# Binder design against a Bacillota transposon-transfer assisting protein

The binder covers a largely helical surface of this transposon-transfer assisting protein from Bacillota. Aromatic and aliphatic side chains fill the middle, charged residues line the rim, and a tryptophan at the target's C-terminus marks one end.

Target sequence: MDEYSRIIIEKYCMSHKKTKKSMLLRNLLELSYTMECEPEEEEMMQLSNFIAREKDPELKGALEDLDEFFCW

Starting design, a 92-residue minibinder: SLERIREVSEETAKKLVKMAKEGASPEEIRELVKEFIKALRGLTFRQYFRPMLAVVKSAKAELIRQGASEEVIERLKFMMYLIAYILDKEVN

The predicted pose of the binder on its target:
Amino acid sequence: MDEYSRIIIEKYCMSHKKTKKSMLLRNLLELSYTMECEPEEEEMMQLSNFIAREKDPELKGALEDLDEFFCW
Amino acid sequence: SLERIREVSEETAKKLVKMAKEGASPEEIRELVKEFIKALRGLTFRQYFRPMLAVVKSAKAELIRQGASEEVIERLKFMMYLIAYILDKEVN
């Protein structure tokens, strides 16, 4: 995964606002198909951890959609 | 309705299976996405994304059942990324 994807993931971790987190997840998805890149094993592990820790149903659903998109 | 979504999804999955096996141009993929949007009449990108992702995964499962090569399966993966791109452009 490129540097932009890693930065977005880090900002997601640091954000406290639901709308900000939702926007960051959308930006990550957009980046993946515009750059034709996909997460590496480390980023997939981070995504799994985020899903496990996320308590907001909408954010958890968005994370799960990303996971399914990337998990081929 | 759920029945409509199921019917459209099944038809789209069959087309994706054929396209992955035979190869498809970006234009053919764009037309498939446009037809999917028209048939479902969703309101937001995410409302189309979830069903389309399910359709792609169904096509993958069918290709695996048919014993498709790794090359064909990988082509469907590339098609999934292109579909997500086109869907974003058509809805947003």

Every structure and binding effect described here is computed, not measured.

Helices 3 and 4 of the binder lie across the target's Leu29, Tyr33, Phe69 and Trp72, with salt bridges to its Arg26, Glu38 and Asp65. All mutations are in the binder. Each variant is built on and compared with the template, the best design up to that point.

## The Phe69 patch and its rim

If the binder takes on Phe49Ala and Lys77Phe, its engagement with the target will likely be impaired. In the template, Phe49 rests on the target's Leu29 and Phe69, while Lys77 pairs with the target's Glu38 and lies against Trp72. The variant cannot be placed reliably. Alanine gives up a ring and phenylalanine gives up a charge, and either loss could be responsible.

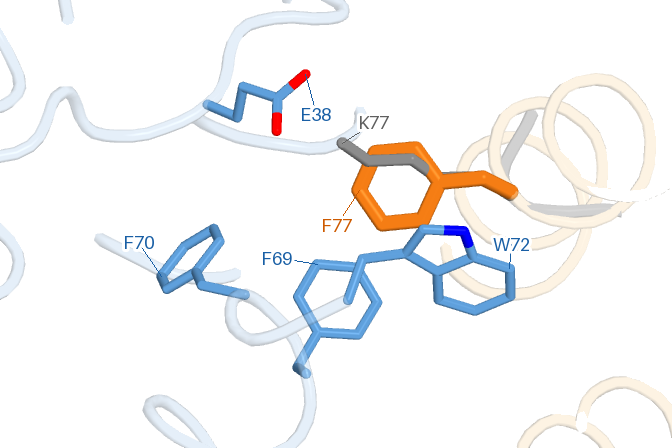
Lys77Phe overlaid on the template's pose near the target's Glu38, Phe69 and Trp72, with the old side chain gray, the new one orange and target residues blue. The close-ups each come from a single predicted structure, whose polar contacts are dashed; the discussion ignores those that don't recur across predictions.

The Asp88Leu variant looks like a worse binder than the template in the prediction. Asp88 forms a salt bridge with the target's Arg26 and both hydrogen-bonds to and touches Tyr33, though it also sits near the like-charged Glu30. With leucine, no dependable pose emerges. The polar bonds are probably worth more than relief from that repulsion.

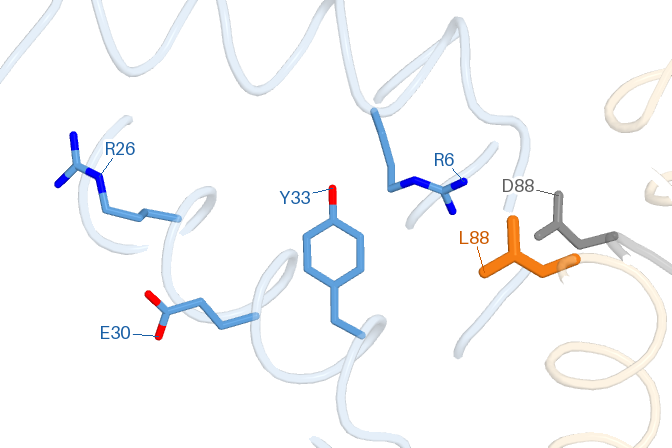
Asp88Leu beside the target's Arg26, Glu30 and Tyr33.

Under Leu53Tyr, the interface is expected to become weaker. Leu53, on helix 3, fits against the target's Glu68 and Phe69. The variant's position is uncertain, but a long, rigid ring may be too much for a space that leucine fills.

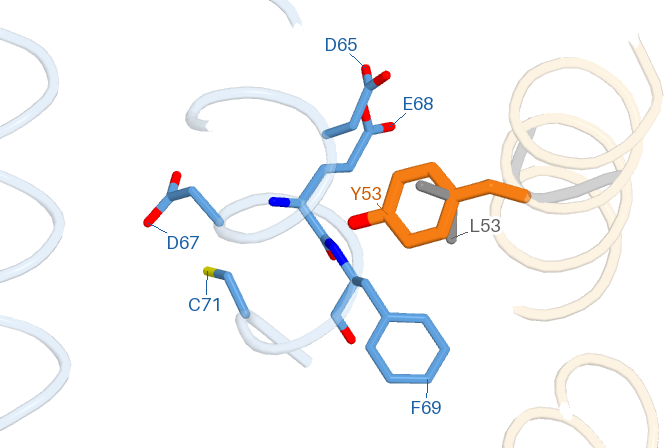
Leu53Tyr overlaid on the template's pose near the target's Asp65, Glu68 and Phe69.

With Phe49Tyr, predicted binding worsens. The mutation adds only a hydroxyl to the ring that meets the target's Leu29 and Phe69, yet the model no longer settles on a binding mode. This nonpolar spot may offer the hydroxyl neither room nor a partner.

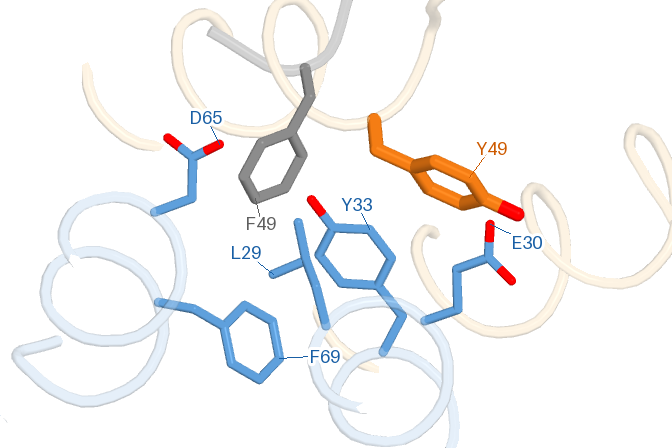
Phe49Tyr among the target's Leu29, Tyr33, Asp65 and Phe69.

## The Leu29 and Tyr33 side

If the binder takes on Phe45Leu, its hold on the target will likely be weakened. Phe45, near the start of helix 3, covers the target's Arg26 and Leu29. Leucine is still hydrophobic but lacks the broad, flat face, which may be why the variant finds no clear placement.

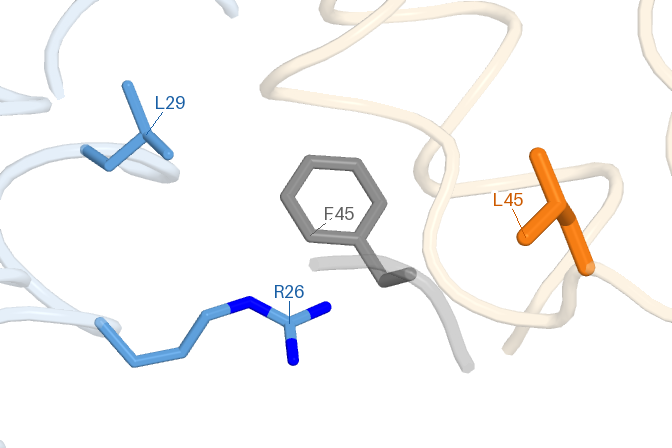
Leu45 of the Phe45Leu variant overlaid on the template's pose by the target's Arg26 and Leu29.

The variant with Lys77Leu and Ala84Met is predicted to be a poorer binder than the template. Leucine cannot keep the salt bridge from Lys77 to the target's Glu38. Methionine puts a long chain where the small Ala84 of helix 4 nestles against the target's Tyr33 and Phe69. The resulting pose is unreliable, and lost charge cannot be separated from possible crowding.

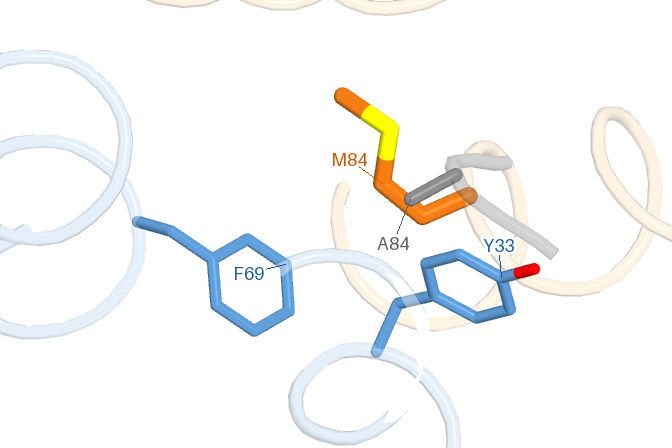
Ala84Met next to the target's Tyr33 and Phe69.

Under Phe45Met, the modelled interface becomes weaker. A flexible chain replaces the ring over the target's Arg26 and Leu29, and again no trustworthy complex results. Together with the leucine variant, this suggests that position 45 needs the shape of a ring as well as hydrophobicity.

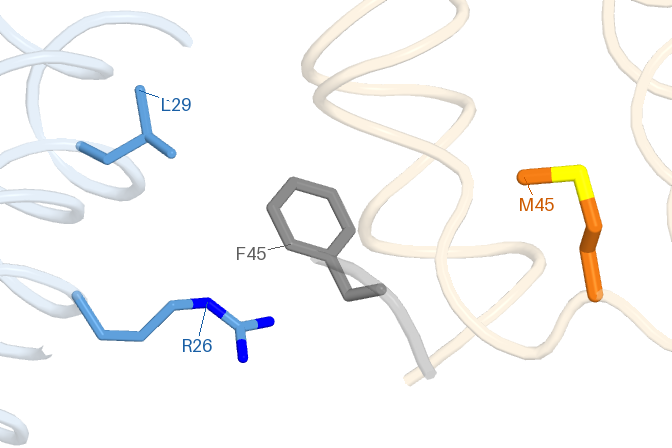
Phe45Met overlaid on the template's pose by the target's Arg26 and Leu29.

## The target's C-terminal end

For Val56Trp with Lys60Ser, the prediction is that binding worsens. Both original residues lie against the target's Trp72, and Lys60 also hydrogen-bonds to its backbone. The variant's docking is unresolved. Tryptophan could crowd the target's ring and serine is probably too short to reach its backbone, but neither mutation is tested alone.

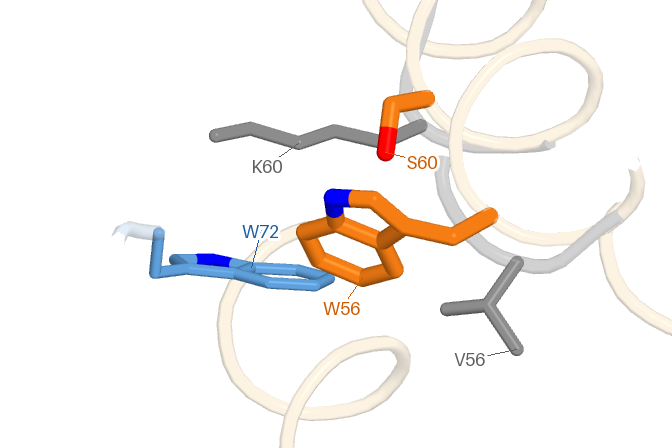
Val56Trp and Lys60Ser overlaid on the template's pose around the target's Trp72.

If the binder takes on Met80Lys, its engagement with the target will likely be enhanced. Met80, on helix 4, contacts the target's Phe69 and Trp72. Lysine keeps those contacts and adds a hydrogen bond to the backbone of Phe69. That residue lies near the end of a helix, where exposed carbonyls welcome a positive donor, so the amine plausibly explains the gain.

Elsewhere, the binder's Phe49 now touches the target's Asp65, while the binder's Lys57 loses its contact with Trp72 and its hydrogen bond to the Glu68 backbone. This variant becomes the template.

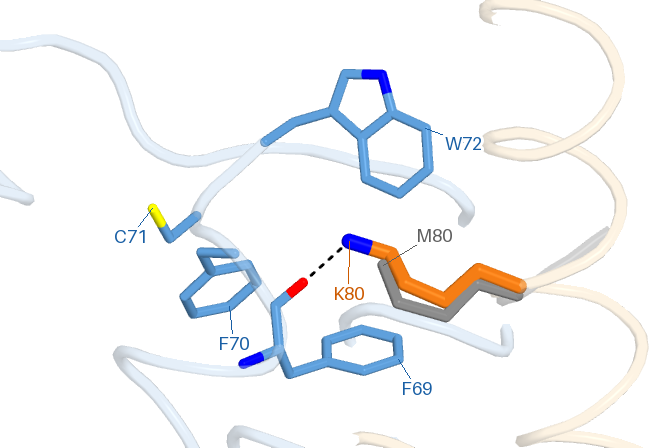
Met80Lys beside the target's Phe69, Phe70, Cys71 and Trp72.

The variant with Glu74Gln and Lys80Ala is modelled as a far worse binder than the template. Glu74 has no lasting contact with the target, whereas alanine at 80 can neither bond to the backbone of the target's Phe69 nor fill the space beside Trp72. No firm pose remains. Position 80 is the likelier cause, though this pair does not isolate it.

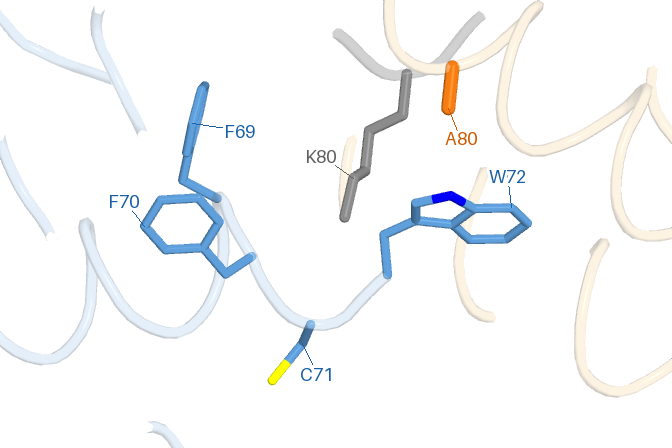
Lys80Ala beside the target's Phe69, Phe70, Cys71 and Trp72.

## Along the binder's helix 4 and tail

Under Asn92Gln, the interface is expected to be neither stronger nor weaker. Asn92, the binder's last residue, only grazes the target's Arg26, and glutamine makes no persistent contact. Little seems to depend on this touch, and the template keeps asparagine.

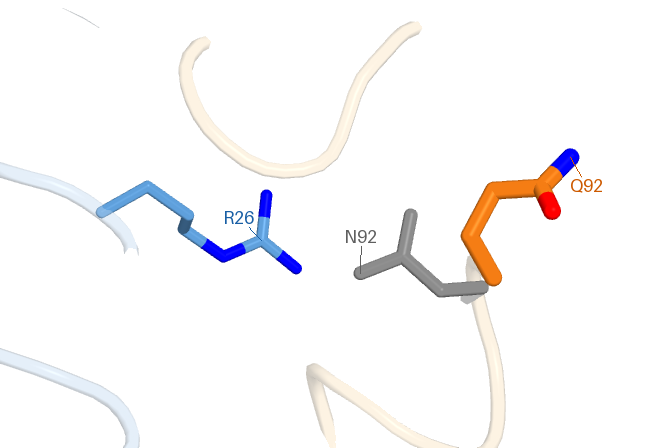
Asn92Gln near the target's Arg26.

With Lys80Phe and Tyr85His, predicted binding worsens sharply. Phenylalanine offers a ring to the target's Phe69 and Trp72 but no donor for the backbone. Histidine replaces a tyrosine that leans on the target's Tyr33. The model cannot position this variant with assurance, and either mutation may contribute.

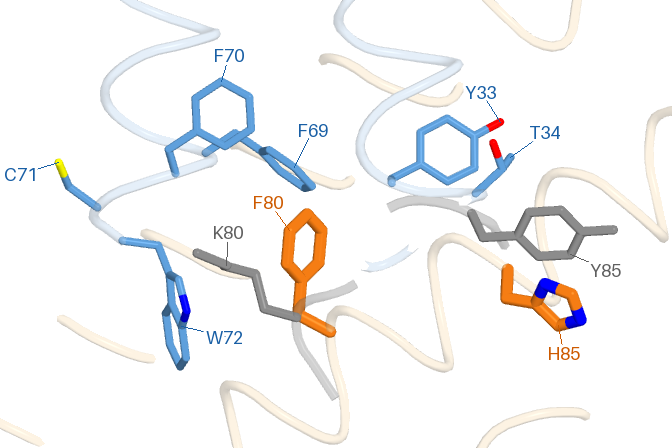
Lys80Phe and Tyr85His with the target's Tyr33, Thr34, Phe69 and Trp72.

If the binder takes on Lys80Ile, its engagement will likely be severely impaired. The pose is again in doubt, and this time position 80 alone is responsible. Isoleucine cannot hydrogen-bond to the backbone of the target's Phe69, and its branched shape may fit beside Trp72 less readily than the slender chain of lysine or methionine.

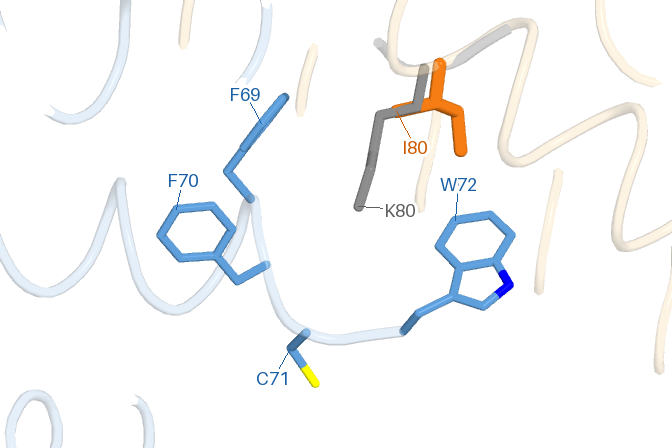
Lys80Ile overlaid on the template's pose near the target's Phe69, Phe70, Cys71 and Trp72.

The variant with Val56Ile and Tyr85Lys looks like a far better binder than the template in the prediction. Both positions keep their partners: Ile56 meets the target's Trp72, and Lys85 lies along the target's Tyr33. The binder's Tyr81 gains contact with the target's Cys37, while the binder's Lys57 loses a salt bridge with Glu68.

Isoleucine may cover the tryptophan more fully, and lysine may suit an acidic target. Still, the contacts do not explain so large a gain, and neither mutation can be credited alone. Both pass into the new template.

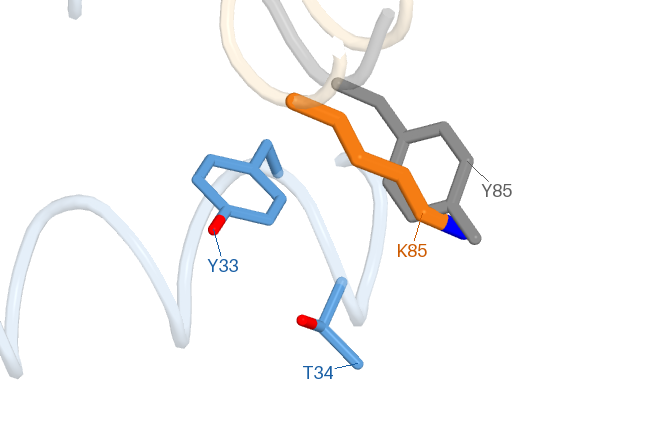
Tyr85Lys beside the target's Tyr33 and Thr34.

## The binder's scaffold and its two contact helices

Under Ala13Lys and Gly23Ala, the interface is predicted to become much weaker. Neither position, one in helix 1 and one in a loop, touches the target steadily before or after. Even so, the binder's Tyr81 loses its contact with the target's Cys37 and its hydrogen bond to Glu38, and the binder's Leu53 leaves Asp65. The binder's Lys57 regains its salt bridge with the target's Glu68, and Lys77 gains packing against Glu38. A disturbance of the binder's fold could be shifting the contact helices, but this is only an inference.

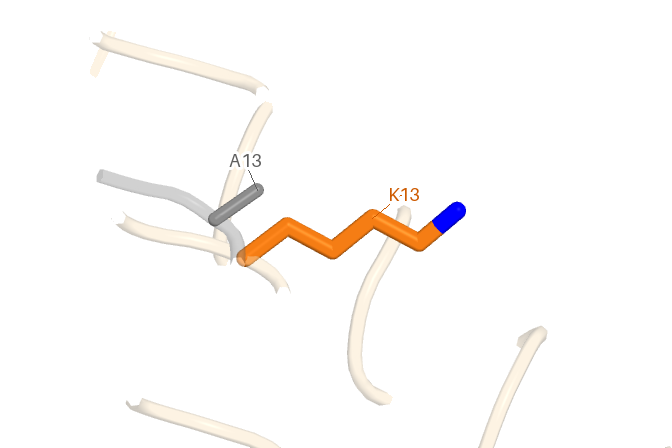
Ala13Lys, with no target residue close enough to be drawn.

For Phe49Tyr with Lys80Asn, computed binding falls steeply. The hydroxyl returns to a ring that now contacts the target's Leu29, Asp65 and Phe69. Asparagine can donate hydrogen bonds, but it is uncharged and probably too short to reach the Phe69 backbone as lysine does. No convincing pose is found. Phe49Tyr was already unfavorable alone, so the share due to asparagine is unknown.

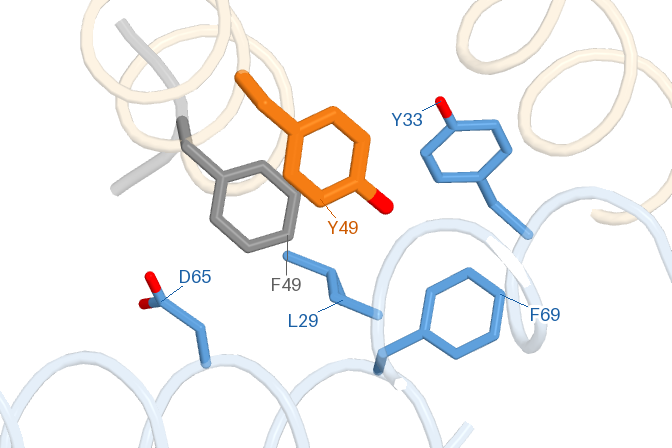
Phe49Tyr among the target's Leu29, Tyr33, Asp65 and Phe69.

If the binder takes on Phe78Glu and Lys85Tyr, its engagement will likely be greatly reduced. Phe78 rests against the target's Glu36, whereas glutamate makes no stable contact and may be repelled by that acidic loop. The restored Tyr85 touches the target's Tyr33 just as lysine does, and the binder's Arg50 gains contact with Asp65. The outcome fits a preference for lysine at 85, but position 78 could account for it too.

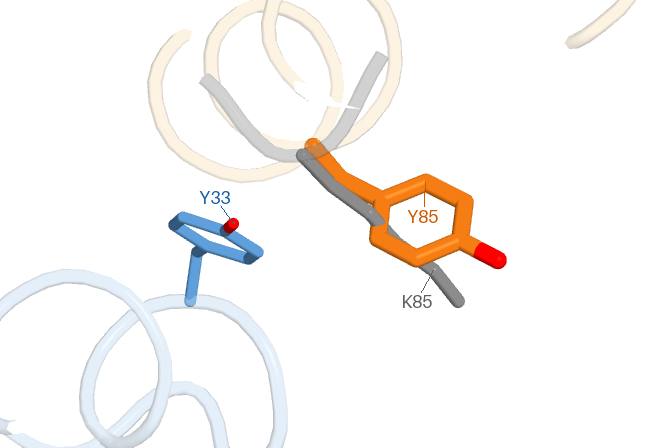
Lys85Tyr beside the target's Tyr33.

## The complete interface

The best design overall carries Val56Ile, Met80Lys and Tyr85Lys. It is predicted to bind far better than the starting design, and its modelled interface is well defined.

Final design: SLERIREVSEETAKKLVKMAKEGASPEEIRELVKEFIKALRGLTFRQYFRPMLAVIKSAKAELIRQGASEEVIERLKFMKYLIAKILDKEVN

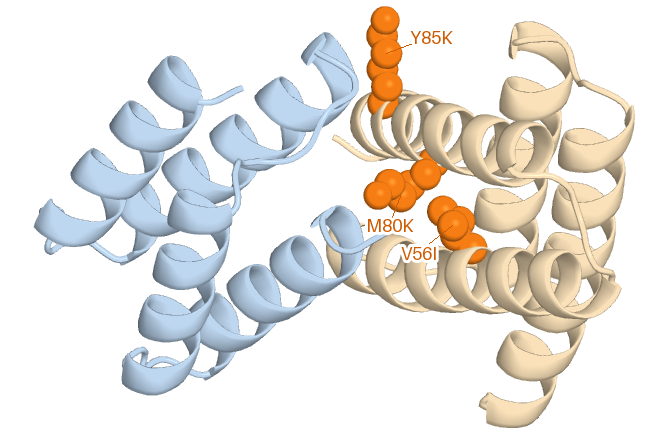
The final complex, with the target pale blue, the binder pale orange and the Val56Ile, Met80Lys and Tyr85Lys side chains as orange spheres.

The predictions favor a close nonpolar fit over the target's Leu29, Tyr33 and Phe69. On the binder, that means phenylalanine at 45 and 49 and leucine at 53, with Tyr81 and the small Ala84 completing the cover. Around the target's Trp72, the favored design uses aliphatic Ile56, Ile73 and Leu76.

The clearest preference is for lysine at binder position 80, long enough to lie along the aromatic rings and still bond to the backbone of the target's Phe69. The binder's Lys60 does similar work at Trp72. At the rim, the favored design matches the binder's Asp88 to the target's Arg26 and Tyr33, Lys77 to Glu38, and Arg46 to Asp65. It also holds Phe78 and Lys85, although their separate contributions are unresolved.

The predictions argue against tyrosine at 49 or 53, leucine or methionine at 45, and a hydrophobic replacement for Asp88 or Lys80. With less certainty, because the mutations came in pairs, they discourage losing the charge at 77, adding much bulk at 56 or 84, shortening Lys60, placing an acid at 78, and altering the scaffold at 13 and 23.